Side-chain variants of a minibinder against an archaeal Roadblock/LAMTOR2 domain protein

The target is a Roadblock/LAMTOR2 domain-containing protein from Euryarchaeota.

Target sequence: MIIEKVLHKLKEENDGVLGSSVIEKGGFMVAMDAPPELNIEKSSVMAAEVFNRLVRNVESTKVGAIDYIMMEGSKGDMLVVDVGNVYLFVRTKKNATIAKIMEDAKEIGKKIEALI

Starting binder sequence: MEEREFLLDEELLEFFGEDDDELREALEDMEEAFYEFVKELGYELSGSAFEVELERMEFEDGNIIFTFRGDDGEIRVYINIRPQ

Backbone model:
């Protein structure tokens, strides 16, 4: 429950955040903070699988490492952040302040990683 | 998707350094991964995007950008890469 309280701060400090979750890189969701209608568990597990596949592809090119993935749509955005041992998945409204959300997500992710 | 061949823009070539078969294969696999993701989750982001098609791939400001055209609009995917 402490991890979910840390996730909740992301929503409290950013008006555009609809919900968030923490996923282990093996693909299991650890915690979430989202209303039930977002179905965030399915979305975040799938996003982690995609992120893992992309990491392998980027590693083969040897140009760097993936920091985050963002998907923009007409009804909102999804953000996946590599924060160490876990991914932080965030659903946002359209036109949310993504730069600020990213900075806050990285800070929160470090706190969450220390608690696992 | 076998016949799809991406024309790599100049910024993408500059970032990767070479246009070779390994780079193109990696980009195609990334497209395939996102195609599946966008198809499954596009409904949540756009309302009813069940058929999507990659429209273009770009590189800008450290991001590989895939633009998919769906039934109800665009879905853009940004992969942010931190160089080593």
């Amino acid at each position: 429950m402490i991890i979910e309280k840390v996730l909740h701060k992301l929503k409290e400090e950013n008006d555009g955040v609809l919900g968030s979750s923490v996923i282990e890189k093996g693909g299991f969701m650890v915690a979430m903070d989202a209303p039930p209608e977002l179905n965030i568990e399915k979305s975040s597990v799938m996003a982690a699988e995609v992120f893992n596949r992309l990491v392998r592809n980027v590693e083969s090119t040897k140009v760097g490492a993936i920091d985050y993935i963002m998907m923009e749509g007409s009804k909102g955005d999804m953000l996946v952040v590599d924060v160490g041992n876990v991914y932080l998945f965030v659903r946002t409204k359209k036109n949310a302040t993504i730069a600020k959300i990213m900075e806050d997500a990285k800070e929160i992710g470090k706190k969450i990683e220390a608690l696992i | 998707m076998e016949e799809r061949e991406f024309l790599l823009d100049e910024e993408l070539l500059e970032f990767f350094g070479e246009d070779d078969d390994e780079l193109r294969e990696a980009l195609e696999d990334m497209e395939e991964a996102f195609y599946e993701f966008v198809k499954e989750l596009g409904y949540e982001l756009s309302g009813s995007a069940f058929e999507v098609e990659l429209e273009r791939m770009e590189f800008e400001d450290g991001n590989i950008i895939f633009t998919f055209r769906g039934d109800d609009g665009e879905i853009r995917v940004y992969i942010n890469i931190r160089p080593q």

All structures and binding effects described here are computed predictions, not measurements.

The first variant, F37Y/E44I, ranks level with the starting binder. In the binder's second helix, F37 lies against target M46, A47, V50 and M71, whereas tyrosine keeps only V50, perhaps because its hydroxyl suits this nonpolar patch poorly. Position 44 trades a salt bridge with target R91 for packing on target M78, which may compensate. The starting design remains the current lead.

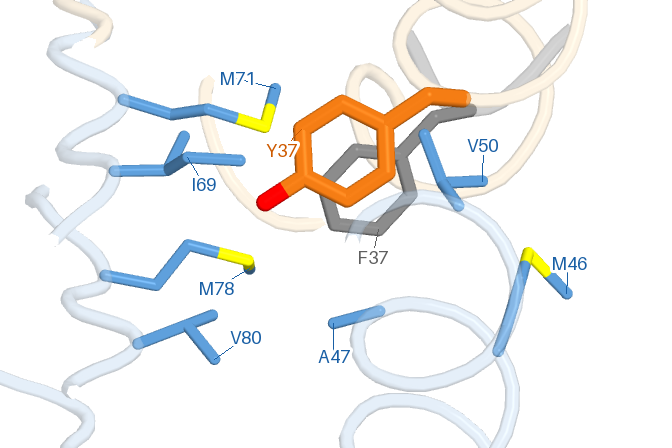
F37Y, with the old side chain in gray, the new one in orange and target residues, including M46, A47, V50 and M71, in blue. Each close-up shows one of several predicted models, with close polar atoms joined by dashes; a bond that most other predictions lack is treated as absent in the text.

E22K/L45W/R82E also leaves predicted binding essentially unchanged. Binder L45 rests on target M71, D77 and M78 and makes backbone hydrogen bonds to target S74 and K75. Tryptophan loses those bonds but still covers both methionines and bonds to the backbone of target G76. On the binder's third strand, R82E turns a salt bridge with target D67 into a like-charge pairing at no evident net cost, while position 22 stays peripheral.

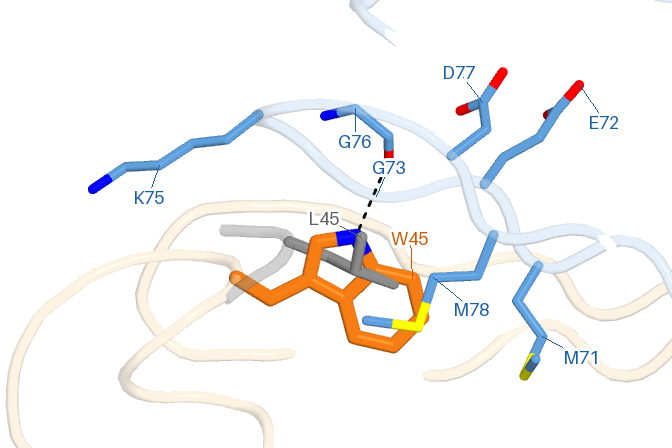
L45W beside target M71, E72, G73, G76 and M78.

The variant E40K/I75V/I81V ranks worse than the current lead. Lysine at 40 gives up the salt bridge to target K42, and valine at 81 no longer reaches target V58, although valine at 75 still touches target M71. Either the charge reversal or the shorter strand side chains could be responsible.

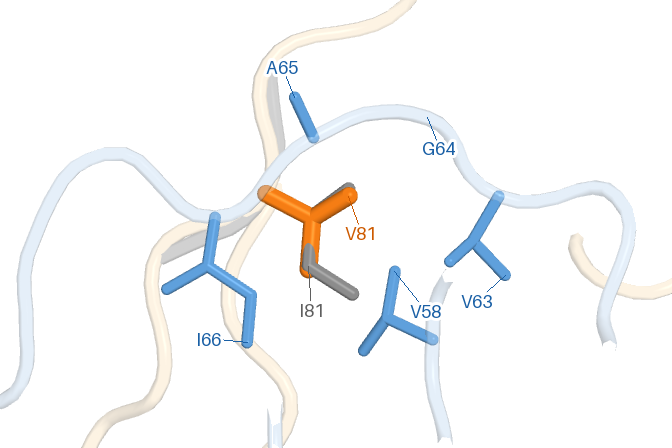
I81V with target V58, V63, G64 and I66.

V77Y/N80F is expected to hurt binding. Both positions lie in the third strand, which pairs with a strand of the target. Tyrosine retains the contact of V77 with target M71, and phenylalanine keeps the backbone bonds of N80 to target D67 and Y68 while adding packing on D67. No lost contact explains the decline, though the rings may be awkward to accommodate.

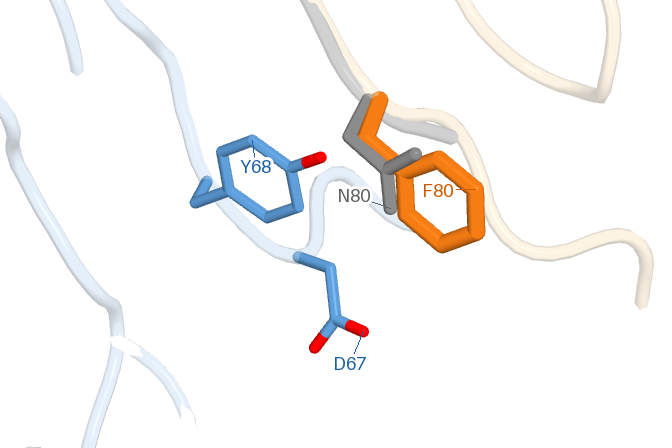
N80F next to target D67 and Y68.

With E40N/E44M, the ranking holds steady. The binder forfeits its salt bridges to target K42 and R91, but asparagine still touches target M46, and methionine spreads across target S43, M78 and R91. Neither ion pair appears indispensable, at least when new packing is available.

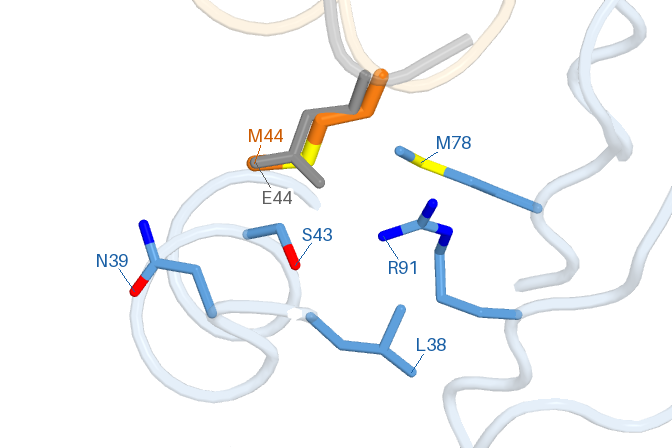
E44M among target S43, M78 and R91.

E22N/E32G/N80L ranks below the current lead. Glycine at 32 removes a salt bridge to target R53 and, being flexible, may destabilize the second helix. Leucine at 80 preserves the strand pairing but sets a nonpolar group against the charged target D67. Position 22 had little contact to lose, so the other two mutations are the likelier causes.

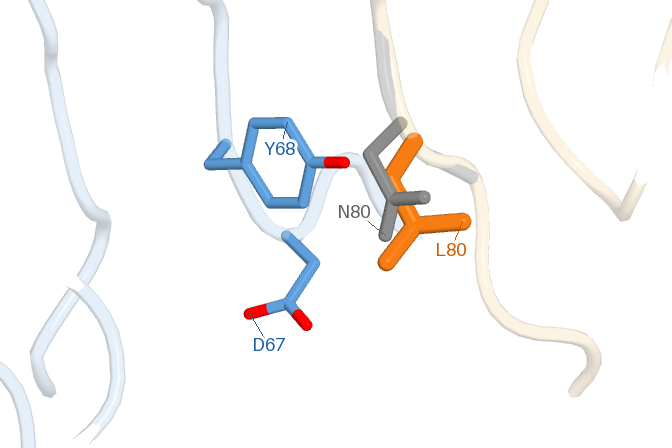
N80L against target D67 and Y68.

L41A/Y78F makes no appreciable difference to predicted binding. Alanine at 41 withdraws from target S43 and M46, keeping only M78. Phenylalanine at 78 still lies on target M70 and E72 but cannot hydrogen-bond to the latter. Binder E44 gains a hydrogen bond to target S43 and binder R76 a salt bridge to target E72, possibly covering both losses.

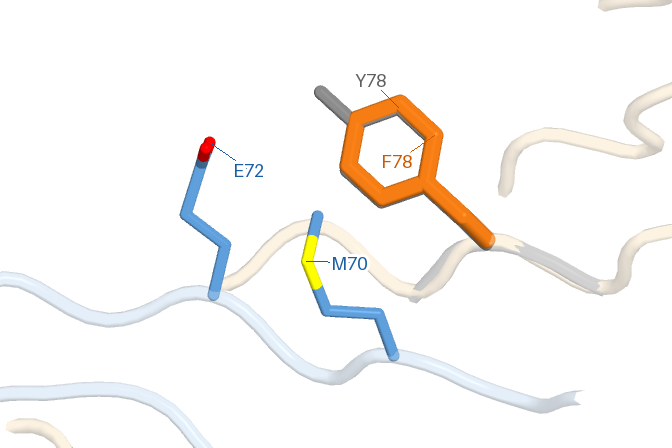
Y78F with target M70 and E72.

For E22K/V38A/I75T, the ranking is worse. Binder V38 and I75 both contact target M71, one from the helix and one from the strand. Alanine hardly reaches it, and threonine offers a smaller, more polar surface. Since position 22 is marginal, poorer enclosure of this methionine is a plausible explanation, although the hydrogen bond from binder Y78 to target E72 also disappears.

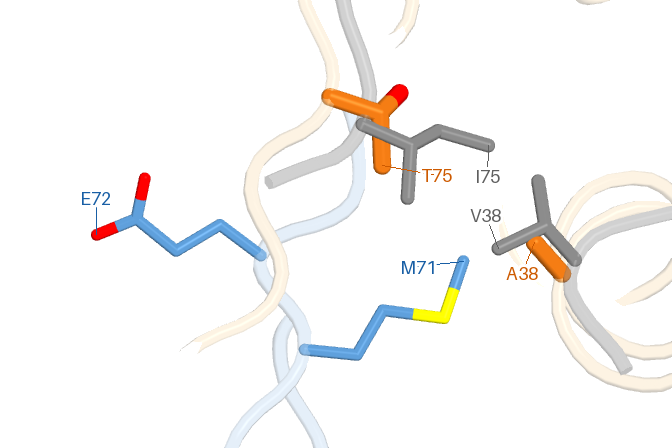
I75T and V38A near target M71 and E72.

A26I/A33D/V38T ranks about the same as the current lead. Isoleucine at 26 picks up target T61, and threonine, similar in shape to valine, maintains the contact of position 38 with target M71. Aspartate at 33 forms a salt bridge to target R53 as binder E32 loses its own, so the charge pairing simply moves along the helix.

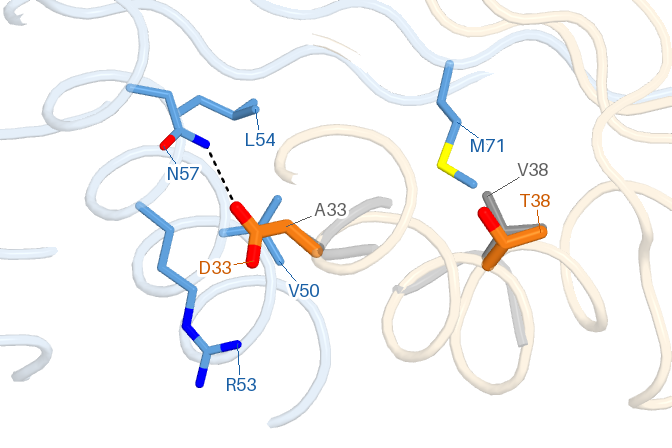
A33D and V38T with target V50, R53, L54 and M71.

L41F/Y78R/P83E is expected to help binding, and this variant becomes the current lead. Phenylalanine at 41 keeps target S43 and M46 and exchanges target M78 for K42. Arginine at 78 retains the backbone bond to target M70 and replaces a neutral hydrogen bond to target E72 with a salt bridge. The loop residue 83 only grazes the target before and after. Charge complementarity and the larger ring are both credible sources of the gain, but neither is tested alone.

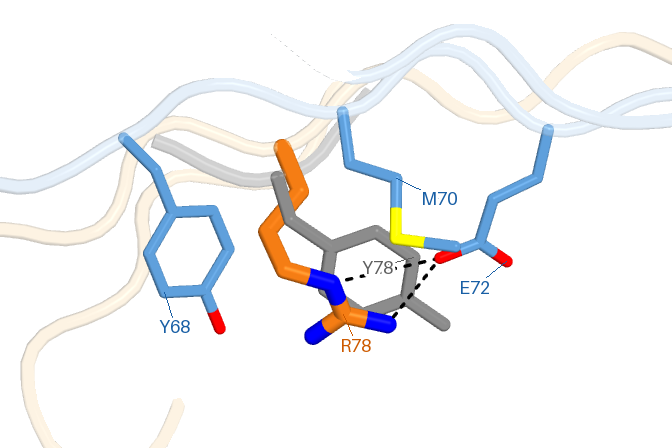
Y78R alongside target Y68, M70 and E72.

Against this new lead, L45K/R82F ranks far worse. Lysine at 45 makes no stable contact, abandoning both the packing on target M71, D77 and M78 and the backbone bonds to target S74 and K75. Phenylalanine at 82 loses the salt bridge to target D67, and binder F41 slips off target K42 and M46. Because the earlier variant carrying L45W and R82E held its rank without that bridge, a charge at the hydrophobic position 45 is the stronger suspect.

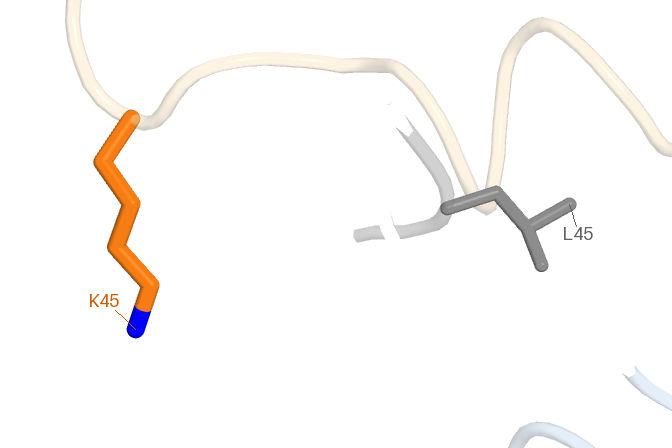
L45K, with the old binder laid onto the new pose and no target residue close enough to draw.

F15V/M30S is expected to hurt as well. In the binder's first helix, valine fails to reach target V63, which F15 covered. Serine at 30 hydrogen-bonds to target N57 but surrenders the methionine's packing on target L54 and N57. The new polar bond seems poor compensation for the nonpolar surface lost at the two sites.

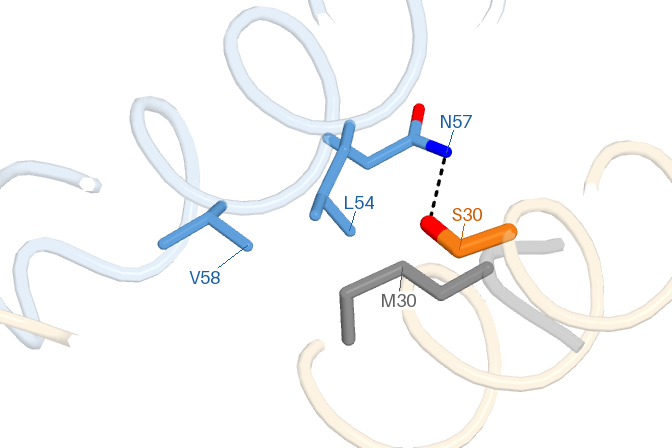
M30S near target L54, N57 and V58.

The ranking is essentially unmoved by Y43S/E53R. Neither binder position makes a lasting contact with the target before or after mutation, which is consistent with the small effect of removing a ring and reversing a charge.

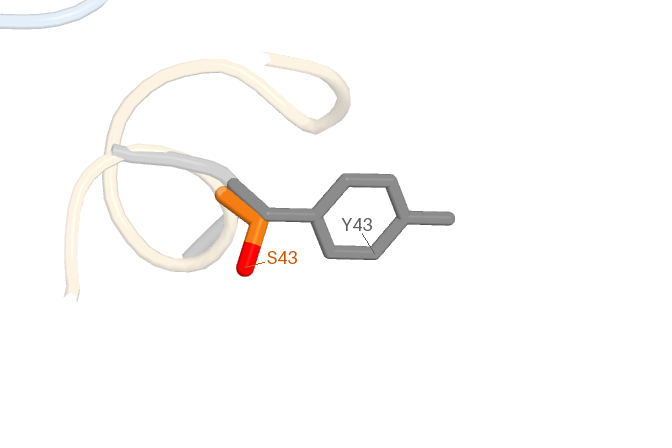
Y43S, with no target residue near enough to be drawn.

A far worse ranking follows from F15M/N80E. Methionine preserves the contact of position 15 with target V63. Glutamate at 80 keeps the backbone pairing and hydrogen-bonds to target Y68, but brings a negative charge close to target D67. Repulsion may contribute, although the variant with R82E tolerated a similar pairing, and the loss of the F15 ring cannot be excluded as a cause.

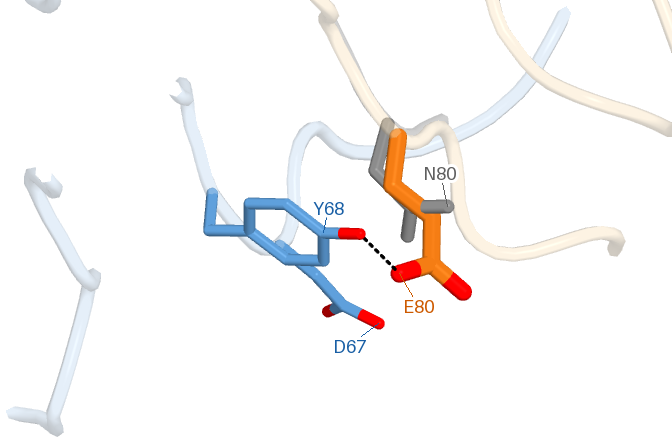
N80E beside target D67 and Y68.

F15V/F16L/A33T falls below the current lead. Valine at 15 scarcely meets target V63, and leucine at 16 keeps V63 but loses target T61. Threonine at 33 adds packing on target V50, while binder D29 loses its salt bridge to target R53 and its hydrogen bond to target N57. Both the reduced cover of the target loop and this disturbance along the helix could matter.

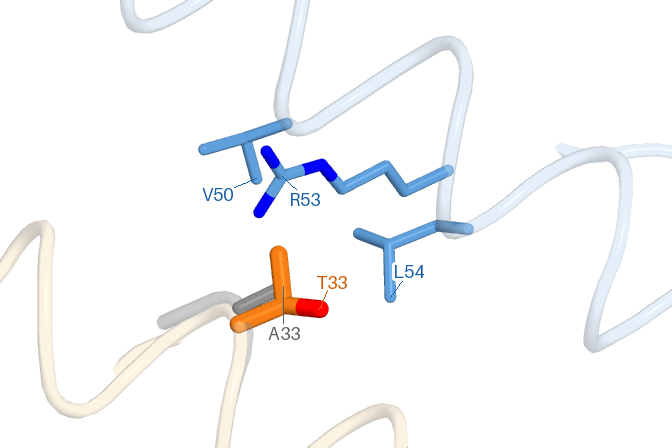
A33T with target V50, R53 and L54.

A26I/I81L ranks better and is carried forward. Leucine at 81 shifts the packing from target V58 and G64 to V63 and I66. New backbone hydrogen bonds join binder F16 to target K62 and binder R82 to target G64, suggesting a closer fit to this loop and strand. Isoleucine at 26 only brushes target N57 and T61, where alanine packed on N57. It also appeared in an earlier neutral variant, so I81L is the likelier contributor, though it is not isolated.

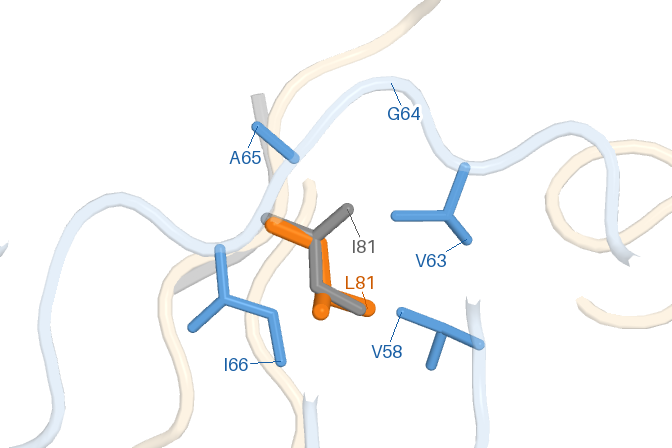
I81L among target V58, V63, G64 and I66.

This last variant is the best overall. It carries A26I/L41F/Y78R/I81L/P83E and ranks far better than the starting binder, with a confidently predicted interface.

Final binder sequence: MEEREFLLDEELLEFFGEDDDELREILEDMEEAFYEFVKEFGYELSGSAFEVELERMEFEDGNIIFTFRGDDGEIRVRINLREQ

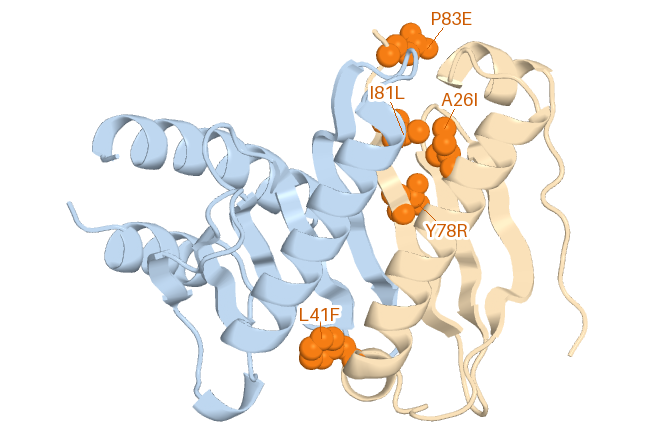
The final complex, with the target in pale blue, the binder in pale orange and the side chains that differ from the start as orange spheres.

Taken together, the predictions favor a binder that pairs a strand, residues 76 to 82, with the target stretch from G64 to E72 and lays a helix over the adjoining hydrophobic surface. Binder F34, F37, F41 and L45 cover the region around target M46, V50, M71 and M78, with M30 and I79 on target L54. Position 45 appears to need a large hydrophobic side chain. The favored design also has phenylalanines at 15 and 16 against target V63, leucine at 81 against V63 and I66, and asparagine at 80. Its charges complement the target's, with arginine at 78 facing E72 and acidic helix residues facing R53, although the salt bridges from positions 40, 44 and 82 seem replaceable.

The predictions disfavor variants with lysine at 45, with glutamate or bulky nonpolar residues at 80, or with smaller side chains at 15, 16, 30, 75 and 81. Because every mutation is evaluated alongside others, these preferences remain inferences about individual positions.